The target is a calcium-dependent cell adhesion molecule N-terminal domain-containing protein from Gammaproteobacteria.

Target sequence: MNLLPLVCQNKKTFLLMALLAVTKIASAEKEGCWADFFEQAQYTGKHIRITGPATLENLDQVNGENWNRRIHSIKVGSQAKVTVFQNPRFETPLTKMANNTYFMHSWGITEQDIKEDAELIFNENAAIHTLGDFGFNNKIRSLKVDCI

Starting nanobody, numbered sequentially along the chain: QVQLQESGGGLVQAGGSLRLSCAASGNTFSISTMGWYRQAPGKERELVASIIGDDNTYYADSVKGRFTISRDNAKNTVYLQMNSLKPEDTAVYYCAAGVRRRGVVSLRRREFFNYWGQGTQVTVSS

Co-folded model of the target and the binder:
Amino acid sequence: MNLLPLVCQNKKTFLLMALLAVTKIASAEKEGCWADFFEQAQYTGKHIRITGPATLENLDQVNGENWNRRIHSIKVGSQAKVTVFQNPRFETPLTKMANNTYFMHSWGITEQDIKEDAELIFNENAAIHTLGDFGFNNKIRSLKVDCI
Amino acid sequence: QVQLQESGGGLVQAGGSLRLSCAASGNTFSISTMGWYRQAPGKERELVASIIGDDNTYYADSVKGRFTISRDNAKNTVYLQMNSLKPEDTAVYYCAAGVRRRGVVSLRRREFFNYWGQGTQVTVSS
Repeated sequence: MNLLPLVCQNKKTFLLMALLAVTKIASAEKEGCWADFFEQAQYTGKHIRITGPATLENLDQVNGENWNRRIHSIKVGSQAKVTVFQNPRFETPLTKMANNTYFMHSWGITEQDIKEDAELIFNENAAIHTLGDFGFNNKIRSLKVDCI
Repeated sequence: QVQLQESGGGLVQAGGSLRLSCAASGNTFSISTMGWYRQAPGKERELVASIIGDDNTYYADSVKGRFTISRDNAKNTVYLQMNSLKPEDTAVYYCAAGVRRRGVVSLRRREFFNYWGQGTQVTVSS
């Protein structure tokens, strides 16, 4: 067939395109492991992107800024699972630091925050226009982004 | 509607063991988290253990190492194996189940537990 020379002549191009396609697929899977965290509801205002795998035991320094208790909305990529926590994850557990009043005051951590040490887990593709729907507006002090 | 039915409570000597079961029935497809709460007289209801899937678990510090939560997804049943029981474990034990809300779930947040059983009494004598 006259199109057979086209297929044969494009074997190098087909192999190159197939290699590029495989590379793109691998890159897309890696690129899907992210989460965006927004300072305002409705995915507005200043935001940060965290590419997984990542564990942020506190949000003191995210791109040179303090992001503790600043997150109002979240988007999760297609290859990520996100866990957010109300309290930071210090090496010393908060229950053992509760009598350090200077430390607790500087973080704005109350006895109720220690009792309510809980988490939210967001599946891939989650889009939460307000954390207020889950009682988590301005509560996030630590997080994980896991790749799936 | 989801209904939860506990079984396996009772009276046991300190150091003994009990196994609680909770069967979910009705529209169970949407259930993601299952767990056990307990309430002792004069105390607030507290989370004892919870599970998502078959291996993502949480345990209260007071029961870690002694209690084991497990789940049979084919039977829509969650179990609590309670070993080395202490008088302090005396409480009404409640099965609870939660649904995923817009891709969000929690092991520990009470507002994510939407369905509750009627409770089963566990009494541990000294």

Every structure and change in binding described here is predicted by computation, not measured.

## Mutant 1

Briefly: what do G103S and V104L do to predicted binding?

Prediction: They impair it greatly. In the starting binder's CDR3, Gly103 makes a backbone hydrogen bond with target Asn123, and Val104 sits against target Leu120, Phe122, Ile128 and Phe134. The mutant has no reliable binding position. Either larger side chain could crowd this stretch.

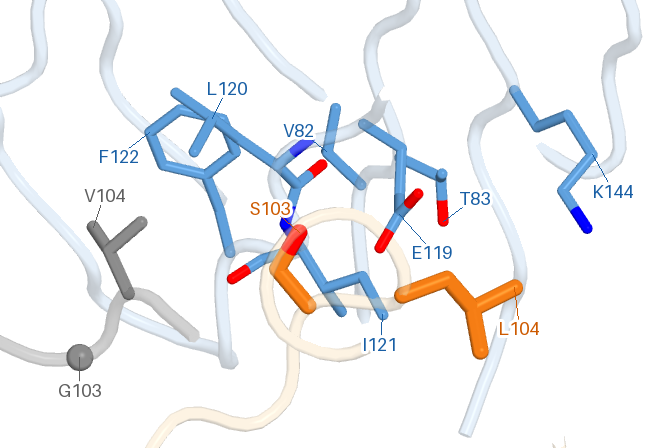
G103S and V104L overlaid on the earlier pose near target Leu120, Ile121 and Phe122, with old side chains gray, new ones orange and target residues blue. In every panel, a dashed line is a polar contact in that particular model; the discussion ignores those that don't recur across predictions.

## Mutant 2

True or false: the G103T/R108H mutant is predicted to bind less tightly than the working design.

Prediction: True, far less tightly, and its placement is uncertain. Binder Arg108 normally touches target Ala118 and hydrogen-bonds with Asp117 and Glu119. Histidine, shorter and mostly neutral, may suit this acidic patch poorly, while threonine may restrict the backbone at 103.

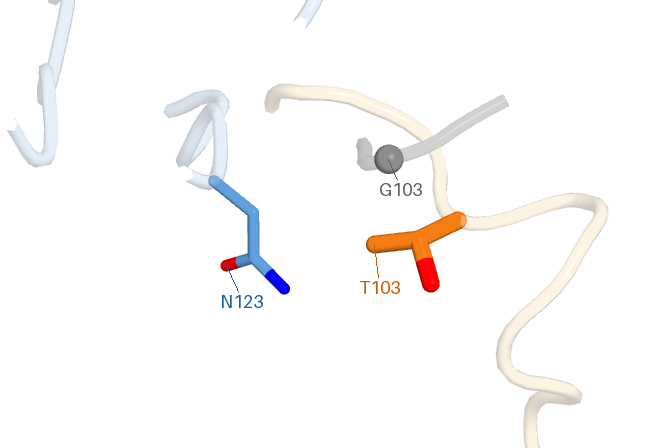
G103T overlaid on the earlier pose beside target Asn123.

## Mutant 3

Is the R100E/V105T mutant a stronger predicted binder than the working design?

Prediction: No, much weaker, with no dependable docking. Binder Arg100 only grazes target Asn123, while Val105 lies against target Ile121 and pairs with its backbone. One substitution reverses a charge and the other adds polarity at a greasy contact; this mutant cannot separate their effects.

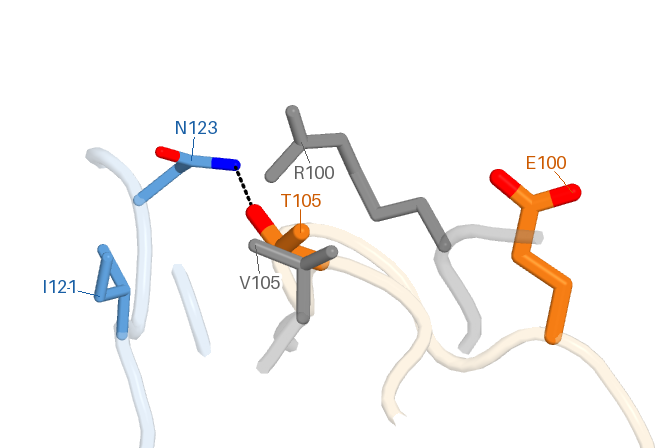
R100E and V105T with target Ile121 and Asn123.

## Mutant 4

Does predicted binding survive R101I intact?

Prediction: Yes, and it improves. Binder Ile101 keeps arginine's contact with target Phe134 but gives up the hydrogen bond to the Asp133 backbone, and binder Val104 loses touch with target Ile128. Isoleucine is a reasonable neighbor for an aromatic ring, but these contacts do not explain the gain. R101I enters the working design.

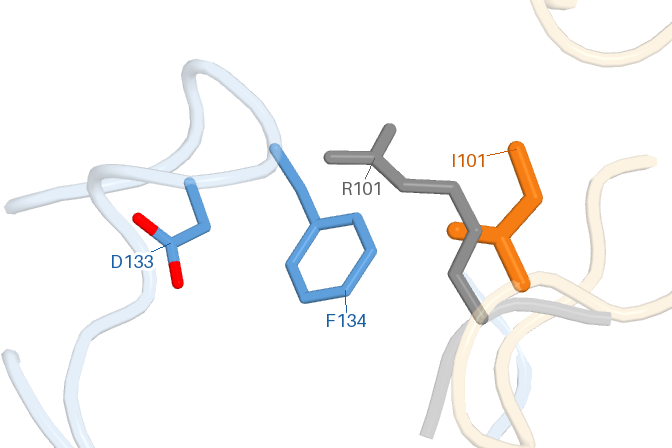
R101I beside target Asp133 and Phe134.

## Mutant 5

Briefly: what do R100W and G103L do to predicted binding?

Prediction: They impair it severely, leaving no trustworthy complex. Both binder positions lie by target Asn123, which Arg100 brushes and Gly103 hydrogen-bonds through the backbone. Two bulky hydrophobic groups may fit badly beside this polar loop residue.

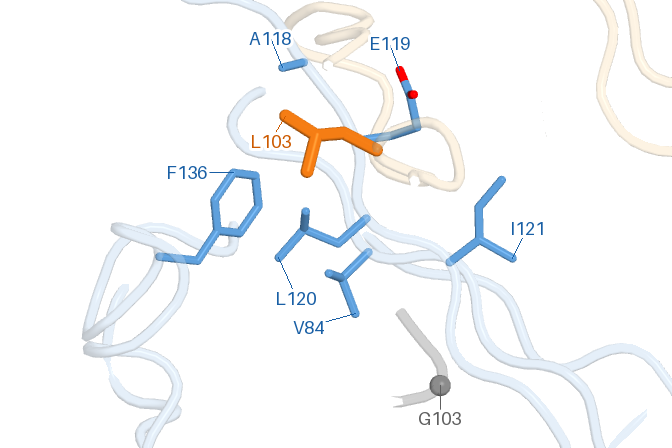
G103L overlaid on the earlier pose near target Ala118, Glu119, Leu120 and Ile121.

## Mutant 6

True or false: the G103F/R108Y mutant is predicted to bind less tightly than the working design.

Prediction: True, by a wide margin, and it finds no convincing position. In the working design, Arg108 lies along target Asp117, Ala118 and Glu119 and forms a salt bridge with Asp117, which tyrosine cannot do. Phenylalanine at binder position 103 may also disrupt the backbone bond to target Asn123.

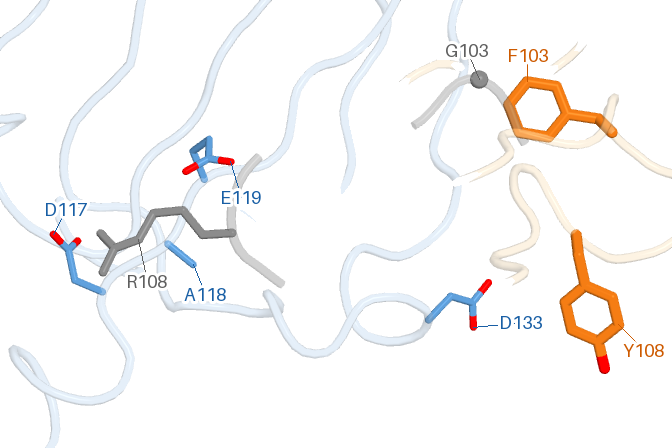
G103F and R108Y overlaid on the earlier pose near target Asp117, Ala118, Glu119 and Asp133.

## Mutant 7

Is the V105T mutant a stronger predicted binder than the working design?

Prediction: No, far weaker, with no reliable placement. Threonine resembles valine in shape but puts a hydroxyl where binder Val105 meets target Ile121. That could cost hydrophobic contact, though it hardly explains so large a loss. The result applies to a binder carrying Ile101.

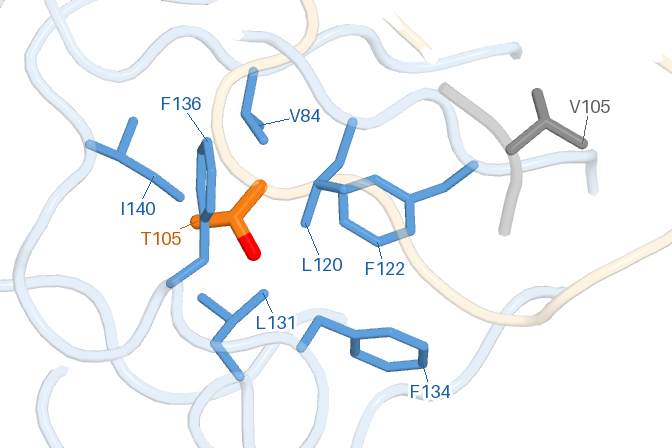
V105T overlaid on the earlier pose near target Leu120, Phe122, Phe134 and Phe136.

## Mutant 8

Does predicted binding survive I52L and F112Y intact?

Prediction: No, it weakens sharply, and the docking is doubtful. Binder Ile52, in CDR2, just reaches target Ile121, while Phe112, in CDR3, rests on target Leu120 and Phe134. A tyrosine hydroxyl may be unwelcome in that nonpolar patch, but neither substitution is tested alone.

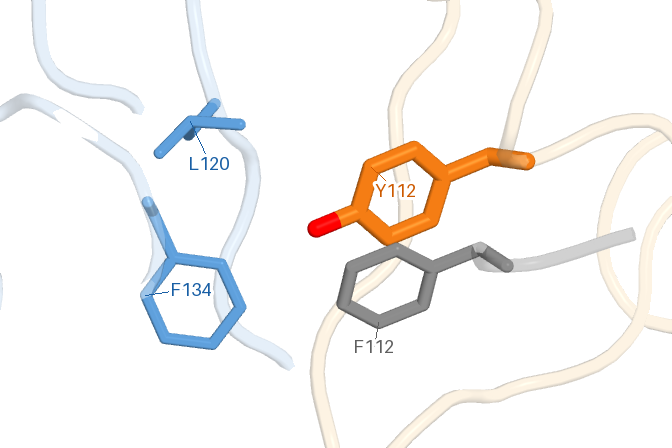
F112Y beside target Leu120 and Phe134.

## Mutant 9

Briefly: what do I101R and V105T do to predicted binding?

Prediction: They improve it. Binder Arg101 regains its hydrogen bond to the target Asp133 backbone and still touches Phe134. Thr105 keeps the backbone bond to target Ile121 but loses valine's packing there. Elsewhere, binder Val104 recovers target Ile128, while binder Asp61 loses a hydrogen bond to target Thr95 and Arg108 stops packing against Asp117.

Threonine at 105 is thus favored with Arg101 and strongly disfavored with Ile101, a dependence the contacts do not clearly explain. This mutant, simply the starting binder plus V105T, becomes the working design. It differs from mutant 3 only at position 100, which implicates R100E in that loss.

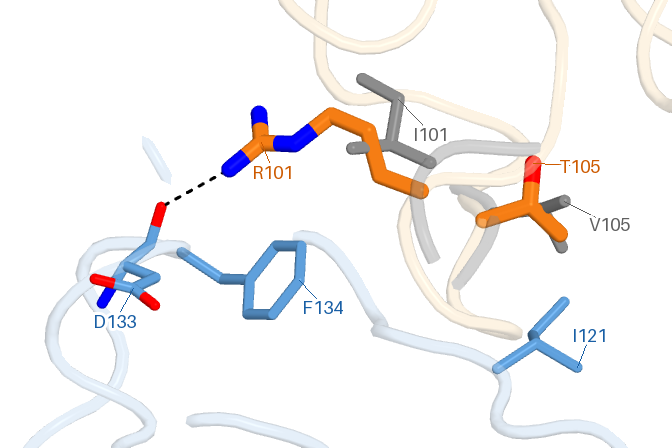
I101R and V105T with target Ile121, Asp133 and Phe134.

## Mutant 10

True or false: the L107Q mutant is predicted to bind less tightly than the working design.

Prediction: True, much less tightly, with no credible binding position. Binder Leu107 hydrogen-bonds to target Glu119 through its backbone, which glutamine could also do, so that contact does not explain the loss. Leucine's nonpolar side chain may help hold CDR3 in shape.

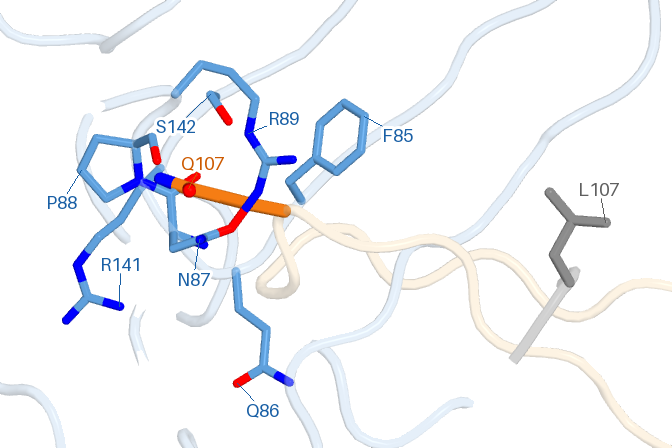
L107Q overlaid on the earlier pose near target Phe85, Gln86, Asn87 and Arg141.

## Mutant 11

Is the L107R mutant a stronger predicted binder than the working design?

Prediction: No, far weaker. A positive charge might seem to suit target Glu119, yet the binder cannot be placed with confidence. With both glutamine and arginine disfavored, binder position 107 appears to need leucine's shape or hydrophobicity.

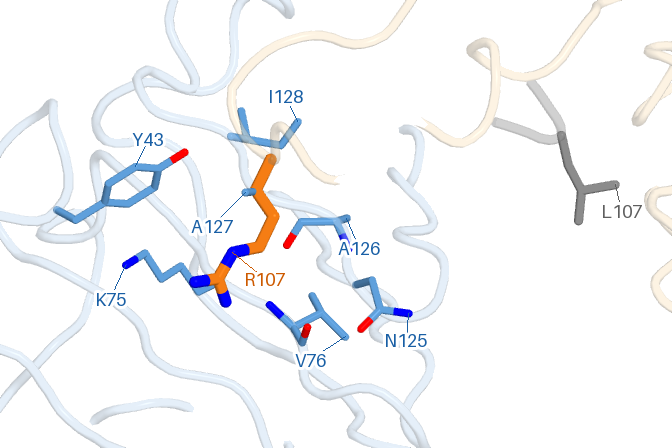
L107R overlaid on the earlier pose near target Asn125, Ala126, Ala127 and Ile128.

## Mutant 12

Does predicted binding survive R100L and R109L intact?

Prediction: No, it drops steeply, and no dependable complex emerges. Binder Arg100 now touches and hydrogen-bonds to target Asn123, despite the like charge of target Lys81 nearby. Binder Arg109 lies against target Ala118 and Phe136 and hydrogen-bonds to the Phe134 backbone. Leucine's side chain can make neither bond, so either substitution could be responsible.

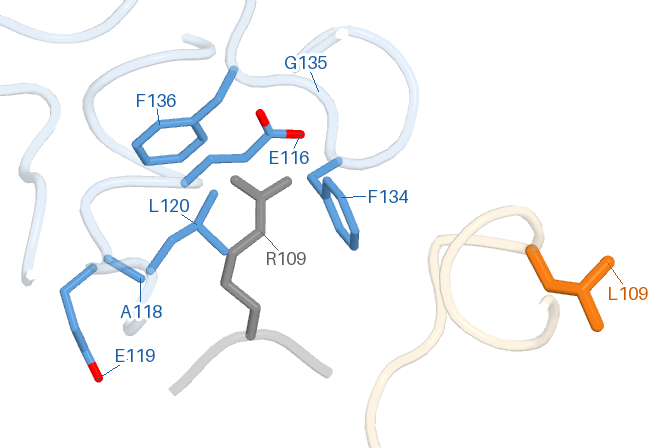
R109L overlaid on the earlier pose near target Ala118, Phe134 and Phe136.

## Mutant 13

Briefly: what do S106N and L107R do to predicted binding?

Prediction: They impair it greatly, leaving the placement unresolved. Binder Ser106 and Leu107 both hydrogen-bond with target Glu119 in the working design. L107R causes a large loss by itself, so little can be learned about asparagine except that it offers no rescue.

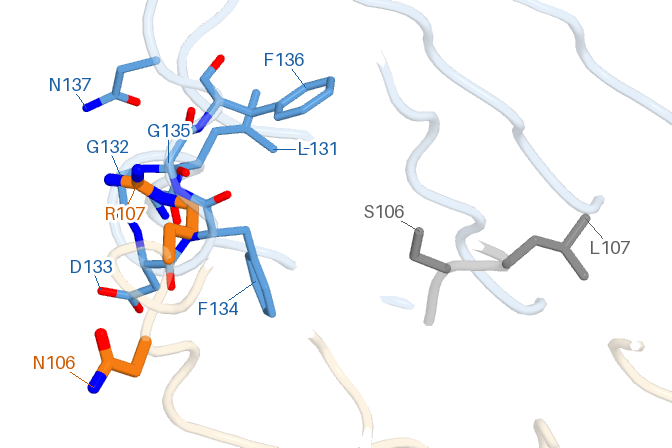
S106N and L107R overlaid on the earlier pose near target Asp133, Phe134 and Phe136.

## Mutant 14

True or false: the F29S/I52L mutant is predicted to bind less tightly than the working design.

Prediction: False; it binds more tightly. Binder Leu52 settles against target Ile121, which isoleucine only skimmed, perhaps because leucine branches farther from the backbone. Position 29, in CDR1, has no lasting target contact before or after. The added packing is a plausible cause, though an indirect effect of F29S remains possible. Both substitutions join the working design.

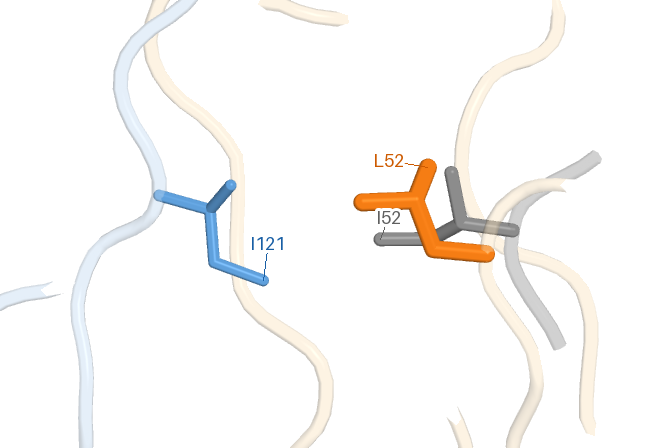
I52L beside target Ile121.

## Mutant 15

Is the R108N mutant a stronger predicted binder than the working design?

Prediction: No, weaker. Binder Asn108 hydrogen-bonds to the backbones of target Asp117 and Glu119 and touches Ala118, but the salt bridge to Asp117 is gone. Binder Ser106 and Leu107 each lose a hydrogen bond to Glu119, although Leu107 now leans on it. Arginine's charge and reach probably help organize this acidic patch, and Arg108 stays.

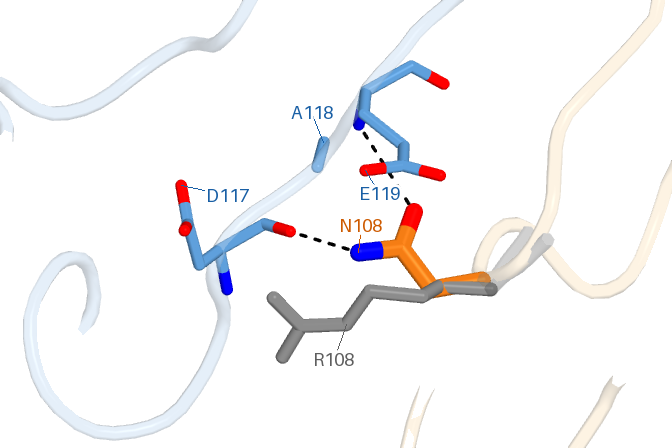
R108N with target Asp117, Ala118 and Glu119.

## The final design

Mutant 14 is the best overall, carrying F29S, I52L and V105T. It is predicted to bind far better than the starting nanobody, with a confidently modelled interface.

Final sequence: QVQLQESGGGLVQAGGSLRLSCAASGNTSSISTMGWYRQAPGKERELVASILGDDNTYYADSVKGRFTISRDNAKNTVYLQMNSLKPEDTAVYYCAAGVRRRGVTSLRRREFFNYWGQGTQVTVSS

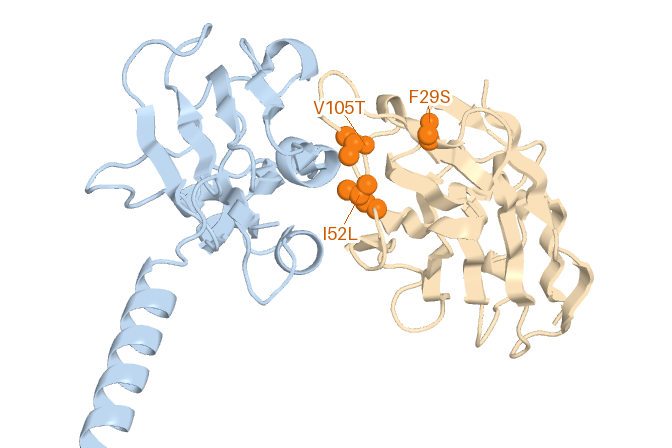
The final complex, with the target pale blue, the binder pale orange and side chains that differ from the start as orange spheres.

## What this target wants

The predictions favor a CDR3 running along the target's strand from Ala118 to Phe122 and the flanking loops, with the backbones of binder Gly103, Thr105 and Leu107 bonding to Asn123, Ile121 and Glu119, respectively. Nonpolar side chains cover the hydrophobic surface: binder Val104 and Phe112 on target Leu120 and Phe134, and Leu52 and Leu107 on Ile121.

Arginines suit the acidic edges, with binder Arg102 bridging to target Asp133 and Arg108 to Asp117, while Ser106 supplies a small polar partner for Glu119. Binder Arg100 meets target Asn123, and Arg109 reaches Phe134 and Phe136. Threonine at 105 is favored alongside Arg101, but not Ile101.

The predictions argue against glutamine or arginine at binder position 107, glutamate at 100 and losing the charge at 108. Every mutant that replaces Gly103 also fares badly, as do those with V104L, R109L or F112Y, but each carries a second substitution, so those warnings are less certain.